Student: What is the target, and where does the binder sit?

Tutor: It is an NAD(P)-binding protein from Mucorales, possibly just one domain of it. A 92-residue minibinder lays its strands across a site made of helices, strands and loops. All structures and binding effects here are predicted by computation, not measured.

Student: These are the sequences.

Target: MSYSPVIIITGASRGIGKATVIEALTKFDAKVVAVARNEDTLKQVHDQVSKEFNKGDCLELVVGDVTDPSLAQKAVKAAVDKWGRLDSIIVNAGVLEPIASIAEGSVEQWKRLYDVNVFSVITLVQASLPHLRQSEKGSIIIVSSGAALKGYKGWGAYGS

Starting binder: SSVRTFEDVVETDDYSVRVLAIVDEDDDDGFDKYLFLIQIRDEDGKREDFFPFFEFEDDGDVYTFRPRSRLGEFTFRARIDDDELEVEVEEN

Computed backbone of the complex, before any changes:
């Protein structure tokens, strides 16, 4: 094996995030830090990866809410401490309701939407950049369909 | 809320490319999200490169992207049609 990318994936306990964790580990020989709010569902992903694919040592879990600024530093530290580098982040945590009723949303709901979909992305990007720049092919991928981010087509991997 | 994965492998004399598309179909907005995981290996399998890429689908058309790889410059054309992923890869 000549290359094992080290990847942080948020929103990793279900949906496209979970699928990405599993496929990266099993088909692409990646090392993954999986980030999500729900500890039990993350542990289920880890159990599946360990039992079915014998890749448990390639998966680290970080439990928390992406709006907590300390979570980004914890995820980056997990990657760097265990594997010595960080090659990609895949930002997949989001709230999917904003398109349905912007006019009906409270200010508090709008603040939560921005905290999750905008500010948590900034926090993780800021924490990750020093390490991504050390990678030959550092990349940032934002997987989002929130109303606040609609229209950012082709926001794909951006190397250093 | 259904997540589907599709895979294609393109092999030539000079390289092997694996592309895996992960699609999250959205019931409410009428569009899909794609995340591509791409691996390129040279003929010996000694050198390889990996990169993810994200794209929104507008009309179900072919998605063209040109990532820079340590193994060379490539143009990828990806189409998901009738539950199959077809990938064409061209080295420039």
């Amino acid at each position: 094996m000549s290359y094992s990318p080290v990847i942080i994936i948020t929103g990793a306990s279900r949906g496209i995030g979970k699928a990405t964790v599993i496929e990266a580990l099993t088909k692409f020989d990646a090392k993954v830090v999986a980030v999500a709010r729900n500890e039990d569902t993350l542990k289920q992903v880890h159990d599946q990866v360990s039992k079915e694919f014998n890749k448990g040592d390639c998966l680290e879990l970080v439990v928390g809410d992406v709006t907590d600024p300390s979570l980004a530093q914890k995820a980056v530290k997990a990657a760097v401490d265990k594997w010595g580098r960080l090659d990609s982040i895949i930002v997949n945590a989001g709230v999917l309701e904003p398109i349905a009723s912007i006019a009906e949303g409270s200010v508090e709901q709008w603040k939560r939407l921005y905290d999750v979909n905008v500010f948590s992305v900034i926090t993780l990007v800021q924490a990750s950049l020093p390490h991504l720049r050390q990678s030959e092919k550092g990349s940032i991928i934002i997987v989002s369909s929130g109303a606040a981010l609609k229209g950012y087509k082709g926001w794909g991997a951006y190397g250093s | 809320s259904s997540v589907r994965t599709f895979e294609d492998v393109v092999e030539t004399d000079d390289y092997s490319v694996r592309v895996l598309a992960i699609v999250d179909e959205d019931d409410d907005d009428g569009f899909d999200k794609y995340l591509f995981l791409i691996q390129i290996r040279d003929e010996d399998g000694k050198r390889e490169d990996f990169f993810p890429f994200f794209e929104f689908e507008d009309d179900g058309d072919v998605y063209t992207f040109r990532p820079r790889s340590r193994l060379g410059e490539f143009t990828f054309r990806a189409r998901i049609d009738d539950d199959e992923l077809e990938v064409e890869v061209e080295e420039n």

What happens when the binder's Phe31 goes to Ser and Glu55 to Pro?

Tutor: Neither loop residue Phe31 nor strand residue Glu55 has a steady target contact beforehand. Computed binding goes down. The pose shifts, Ser31 only grazes target Ser145, Gly146 and Ala147, and binder Phe50 loses target Tyr3. Proline may disturb the strand, but the mutations aren't separated.

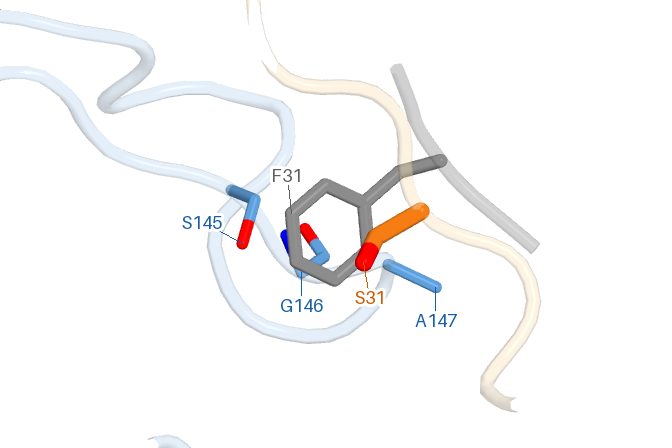
Phe31 to Ser near target Ser145, Gly146 and Ala147, old binder overlaid on the new pose, with the old side chain gray, the new orange and the target blue. Throughout, dashed lines are the polar contacts of just the one model drawn; some don't hold up in repeat predictions, and the text doesn't count them.

Student: What about Arg47 to Lys with Glu73 to Asp?

Tutor: Both sit in loops, without steady target contacts. Computed binding goes up, making this the current lead. The new residues make no steady contacts either, so the interface doesn't explain the gain.

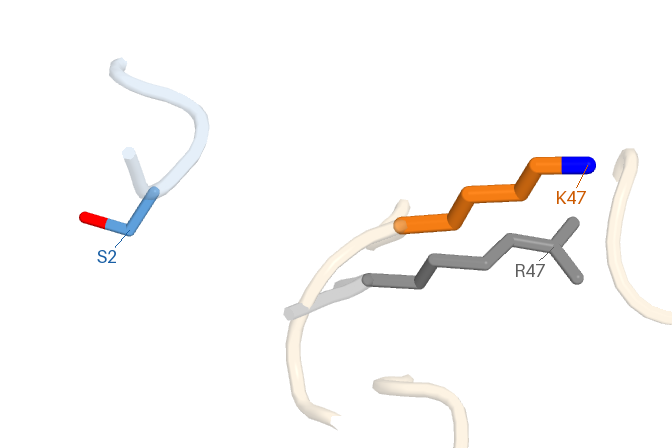
Arg47 to Lys, with target Ser2.

Student: And Asp29 to Arg with Phe53 to Leu?

Tutor: The binder's loop residue Asp29 rests on target Gly146 and hydrogen-bonds to Ala147's backbone, while Phe53 brushes target Ile141. Here computed binding goes down. Neither replacement holds a contact, and binder Phe56 leaves target Ser144, Ser145 and Leu149, suggesting that this edge loosens.

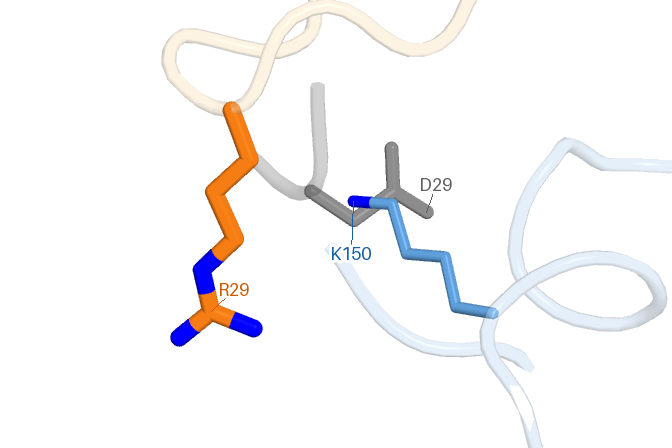
Asp29 to Arg near target Lys150, old binder overlaid on the new pose.

Student: What does Asp58 to Glu do alone?

Tutor: Asp58, in a loop, lightly touches target Lys153. With Glu, computed binding goes down. That touch disappears, as does some packing elsewhere, including binder Phe56 on target Ser144. The charge is unchanged, so the extra length probably matters.

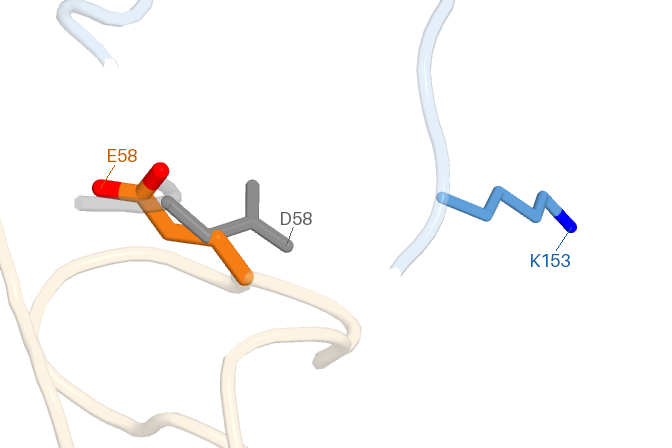
Asp58 to Glu, with target Lys153.

Student: Suppose Arg18 goes to Val and Asp24 to Phe?

Tutor: These strand residues lie against target Phe28 and Ile16, respectively. Computed binding goes down sharply, and no reliable pose emerges. Valine may be too short to cover Phe28, or phenylalanine too bulky beside Ile16.

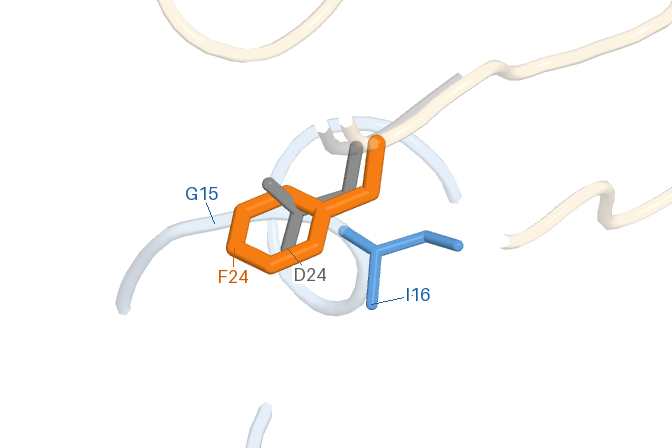
Asp24 to Phe, with target Gly15 and Ile16.

Student: How about Lys33 to Leu with Gln39 to Tyr?

Tutor: On the third strand, Lys33 skims target Ile16, Val143 and Ser144, and Gln39 meets target Phe28. Computed binding goes far down, leaving the binder's placement uncertain. Both positions trade flexible polar chains for more hydrophobic ones, and either could be responsible.

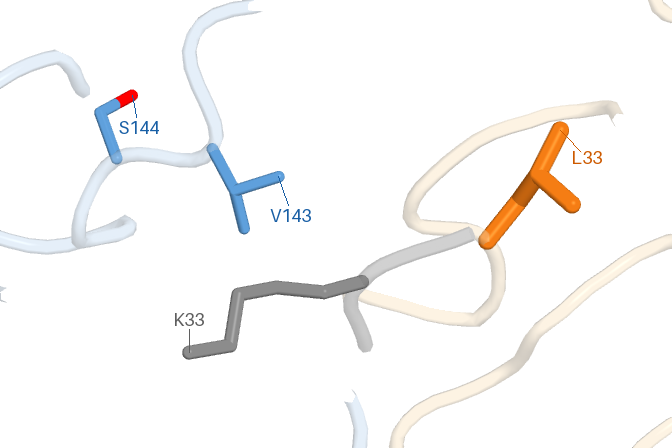
Lys33 to Leu, overlaid on the earlier pose, with target Val143 and Ser144.

Student: What if Phe50 and Arg70 both become Trp?

Tutor: Phe50, on the fourth strand, nestles among target Tyr3, Pro5, Ile7 and Phe28. Loop residue Arg70 touches target Lys137 and forms a salt bridge with Glu136. Computed binding goes down steeply, with no dependable pose. Tryptophan may overfill the first pocket, and it cannot form that salt bridge.

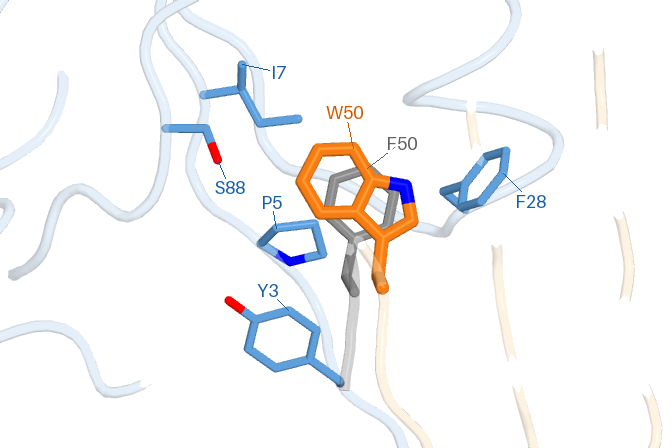
Phe50 to Trp, with target Tyr3, Pro5, Ile7, Phe28 and Ser88.

Student: And Leu37 to Ala with Asp59 to Glu?

Tutor: Strand residue Leu37 presses on target Phe28; loop residue Asp59 has no steady partner. Computed binding goes down heavily, and the complex cannot be placed with confidence. Alanine plausibly leaves a hydrophobic gap, though Glu59 may contribute.

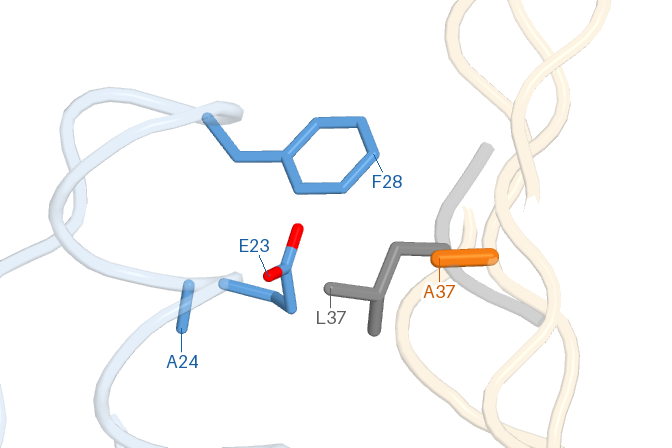
Leu37 to Ala, with target Glu23, Ala24 and Phe28.

Student: What comes of Gln39 to Glu?

Tutor: Gln39 sits against target Phe28. Computed binding goes up, and this becomes the current lead. Glu39 keeps that contact, while binder Lys47 gains hydrogen bonds to the backbones of target Tyr3 and Phe28, although binder Leu35 and Glu48 lose some packing. The negative charge may help position Lys47.

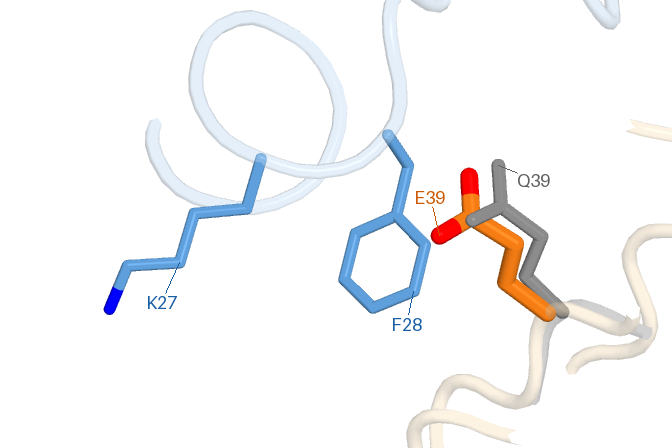
Gln39 to Glu, with target Lys27 and Phe28.

Student: How does Lys46 to Phe with Phe50 to Leu fare?

Tutor: Loop residue Lys46 touches target Met1, and Phe50 contacts target Pro5, Ile7 and Phe28. Computed binding goes down a long way, without a trustworthy pose. Leucine may underfill the pocket. With the tryptophan result, this suggests phenylalanine is the best fit, though neither design isolates position 50.

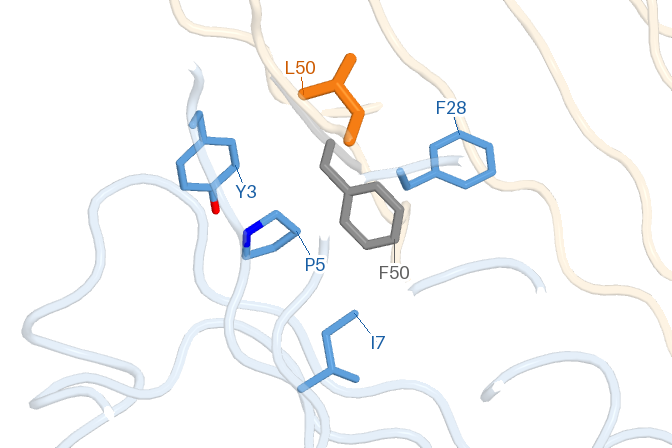
Phe50 to Leu, overlaid on the earlier pose, with target Tyr3, Pro5, Ile7 and Phe28.

Student: And Arg18 to Tyr with Asp27 to Asn?

Tutor: Arg18 covers target Phe28 and hydrogen-bonds to Lys27's backbone; the binder's loop residue Asp27 grazes target Gly146. Computed binding holds about level, so the current lead stays. Tyr18 keeps the Phe28 contact without the hydrogen bond, and Asn27 has no steady contact. Position 18 may chiefly need enough reach to cover the ring.

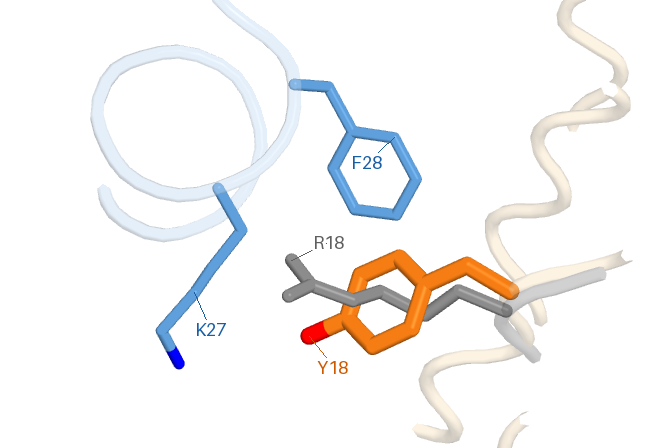
Arg18 to Tyr, with target Lys27 and Phe28.

Student: What about Phe31 to Leu with Lys33 to Arg?

Tutor: In the current lead, Phe31 leans on target Leu149, while Lys33 only brushes target Ile16, Val143 and Ser144. Computed binding goes up, and both mutations carry forward. Leu31 keeps Leu149. Arg33 settles against Ile16 and Val143 and hydrogen-bonds to Ser144's backbone, and binder Leu35 regains target Ile90. Arginine's reach and broad hydrogen-bonding tip likely help, though Leu31 may share the credit.

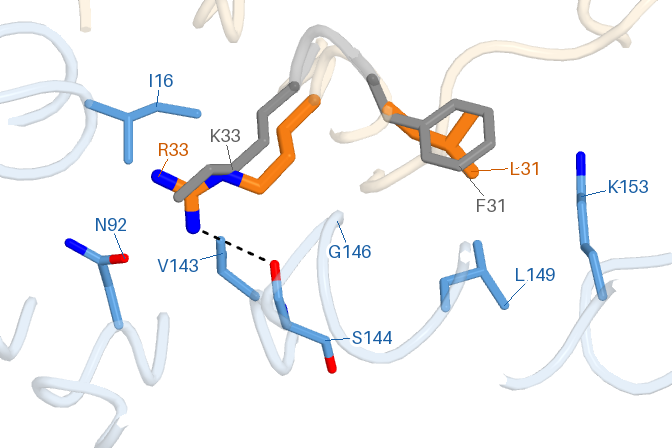
Lys33 to Arg and Phe31 to Leu, with target Ile16, Val143, Ser144, Leu149 and neighbors.

Student: Suppose Lys47 goes to Ile and Phe54 to Leu?

Tutor: Lys47 lies on target Tyr3 and bonds to the Tyr3 and Phe28 backbones; strand residue Phe54 contacts target Val143. Computed binding goes down markedly. Both replacements keep their packing partners, but Lys47's hydrogen bonds vanish, since isoleucine's side chain cannot donate any. Binder Arg33 also loses its bond. These polar losses may explain the drop.

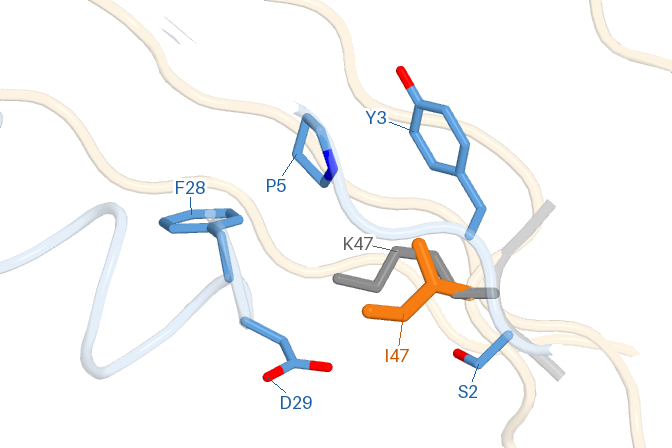
Lys47 to Ile, with target Ser2, Tyr3, Pro5, Phe28 and Asp29.

Student: And Glu39 to His with Phe56 to Leu?

Tutor: Glu39 touches target Phe28, and strand residue Phe56 spans target Ser144, Ser145, Gly146 and Leu149. Computed binding goes far down. His39 keeps Phe28, but Leu56 reaches only Leu149. Binder Glu48 gains contacts, yet Arg33 and Lys47 each lose a hydrogen bond, and binder Glu7 loses its salt bridge to target Lys27. Losing either the broad ring or the negative charge could be the cause.

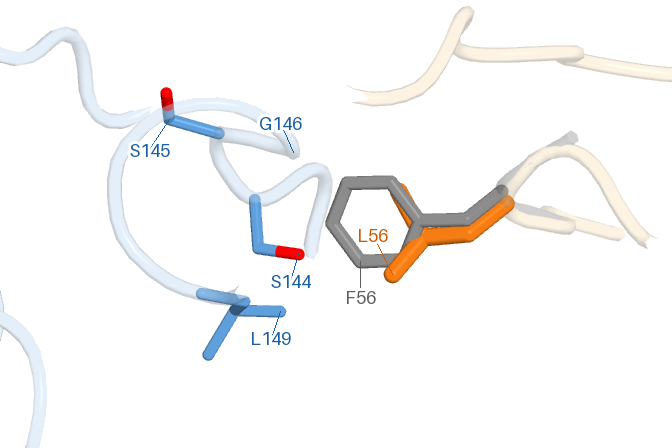
Phe56 to Leu, with target Ser144, Ser145, Gly146 and Leu149.

Student: What happens with Asp49 to Ser and Pro67 to Val?

Tutor: Strand residue Asp49 just reaches target Tyr3 and Lys137; loop residue Pro67 has no steady contact. Computed binding goes down drastically, and no convincing pose forms. Such sparse contacts don't explain it; proline may support the binder's own shape.

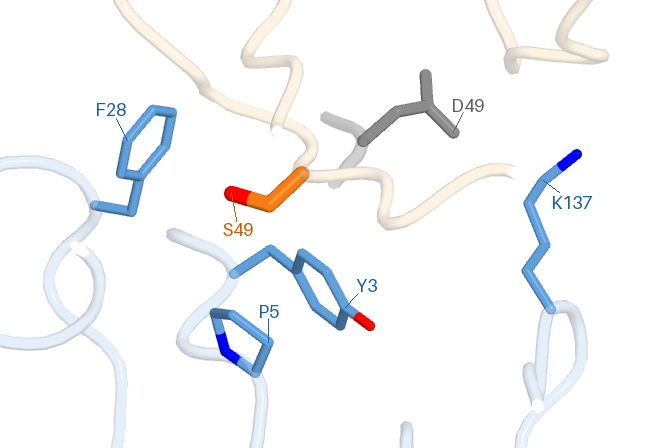
Asp49 to Ser, overlaid on the earlier pose, with target Tyr3, Pro5, Phe28 and Lys137.

Student: How about Leu35 to Phe with Arg70 to Lys?

Tutor: Strand residue Leu35 sits on target Thr20 and Ile90, and Arg70 now only skims target Lys137. Computed binding goes down sharply. Phe35 adds target Ile16 and Val143, and Lys70 forms a salt bridge with target Glu136, but binder Arg33 loses its hydrogen bond and binder Phe51 leaves Lys137. The ring may crowd Arg33, which uses the same surface.

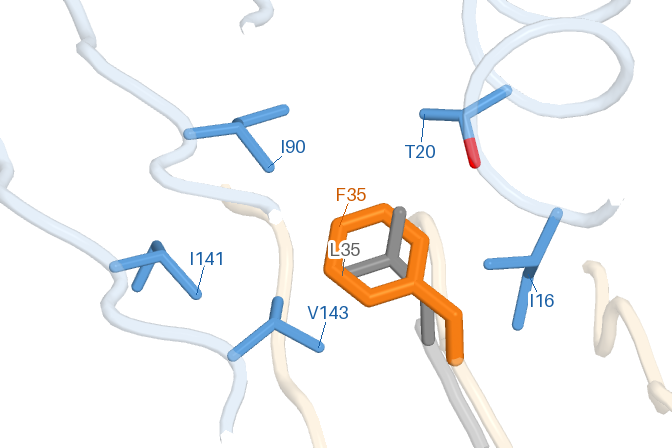
Leu35 to Phe, with target Ile16, Thr20, Ile90, Ile141 and Val143.

Student: Which design is best overall?

Tutor: The one combining Phe31 to Leu, Lys33 to Arg, Gln39 to Glu, Arg47 to Lys and Glu73 to Asp. Its computed binding is far above the start's, with a confidently predicted interface.

Final binder: SSVRTFEDVVETDDYSVRVLAIVDEDDDDGLDRYLFLIEIRDEDGKKEDFFPFFEFEDDGDVYTFRPRSRLGDFTFRARIDDDELEVEVEEN

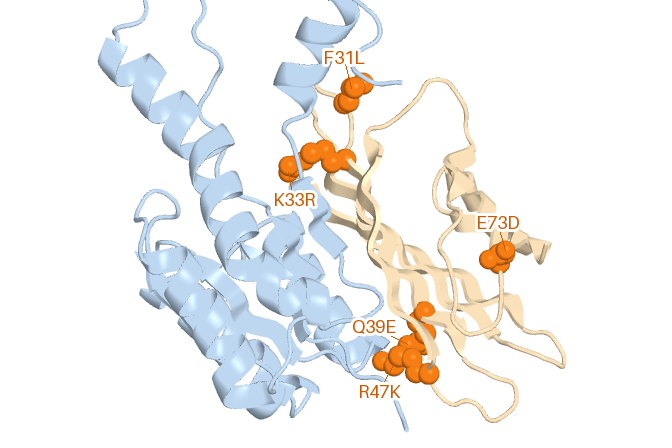
The final complex, target pale blue and binder pale orange, with mutated side chains as orange spheres.

Student: So what does this target want from a binder?

Tutor: The predictions favor close-fitting hydrophobic strands with polar anchors at either side. Binder Leu20, Leu37 and Phe50 surround target Phe28, joined by a long or aromatic residue at 18. Binder Ile22 and Leu35 cover target Thr20, Phe54 covers target Val143, and Phe56 spreads its ring from target Ser144 to Leu149.

For anchors, they favor Arg33 and Lys47, which donate hydrogen bonds to the target's backbone, along with an acidic Glu39, the only gain traced to a single mutation. They also favor keeping the binder's short Asp58.

They discourage resizing binder positions 35, 37, 50 and 56, or making 33 or 47 hydrophobic, though those warnings all come from paired mutations. Extra contacts need not raise predicted binding when an anchor is lost along the way.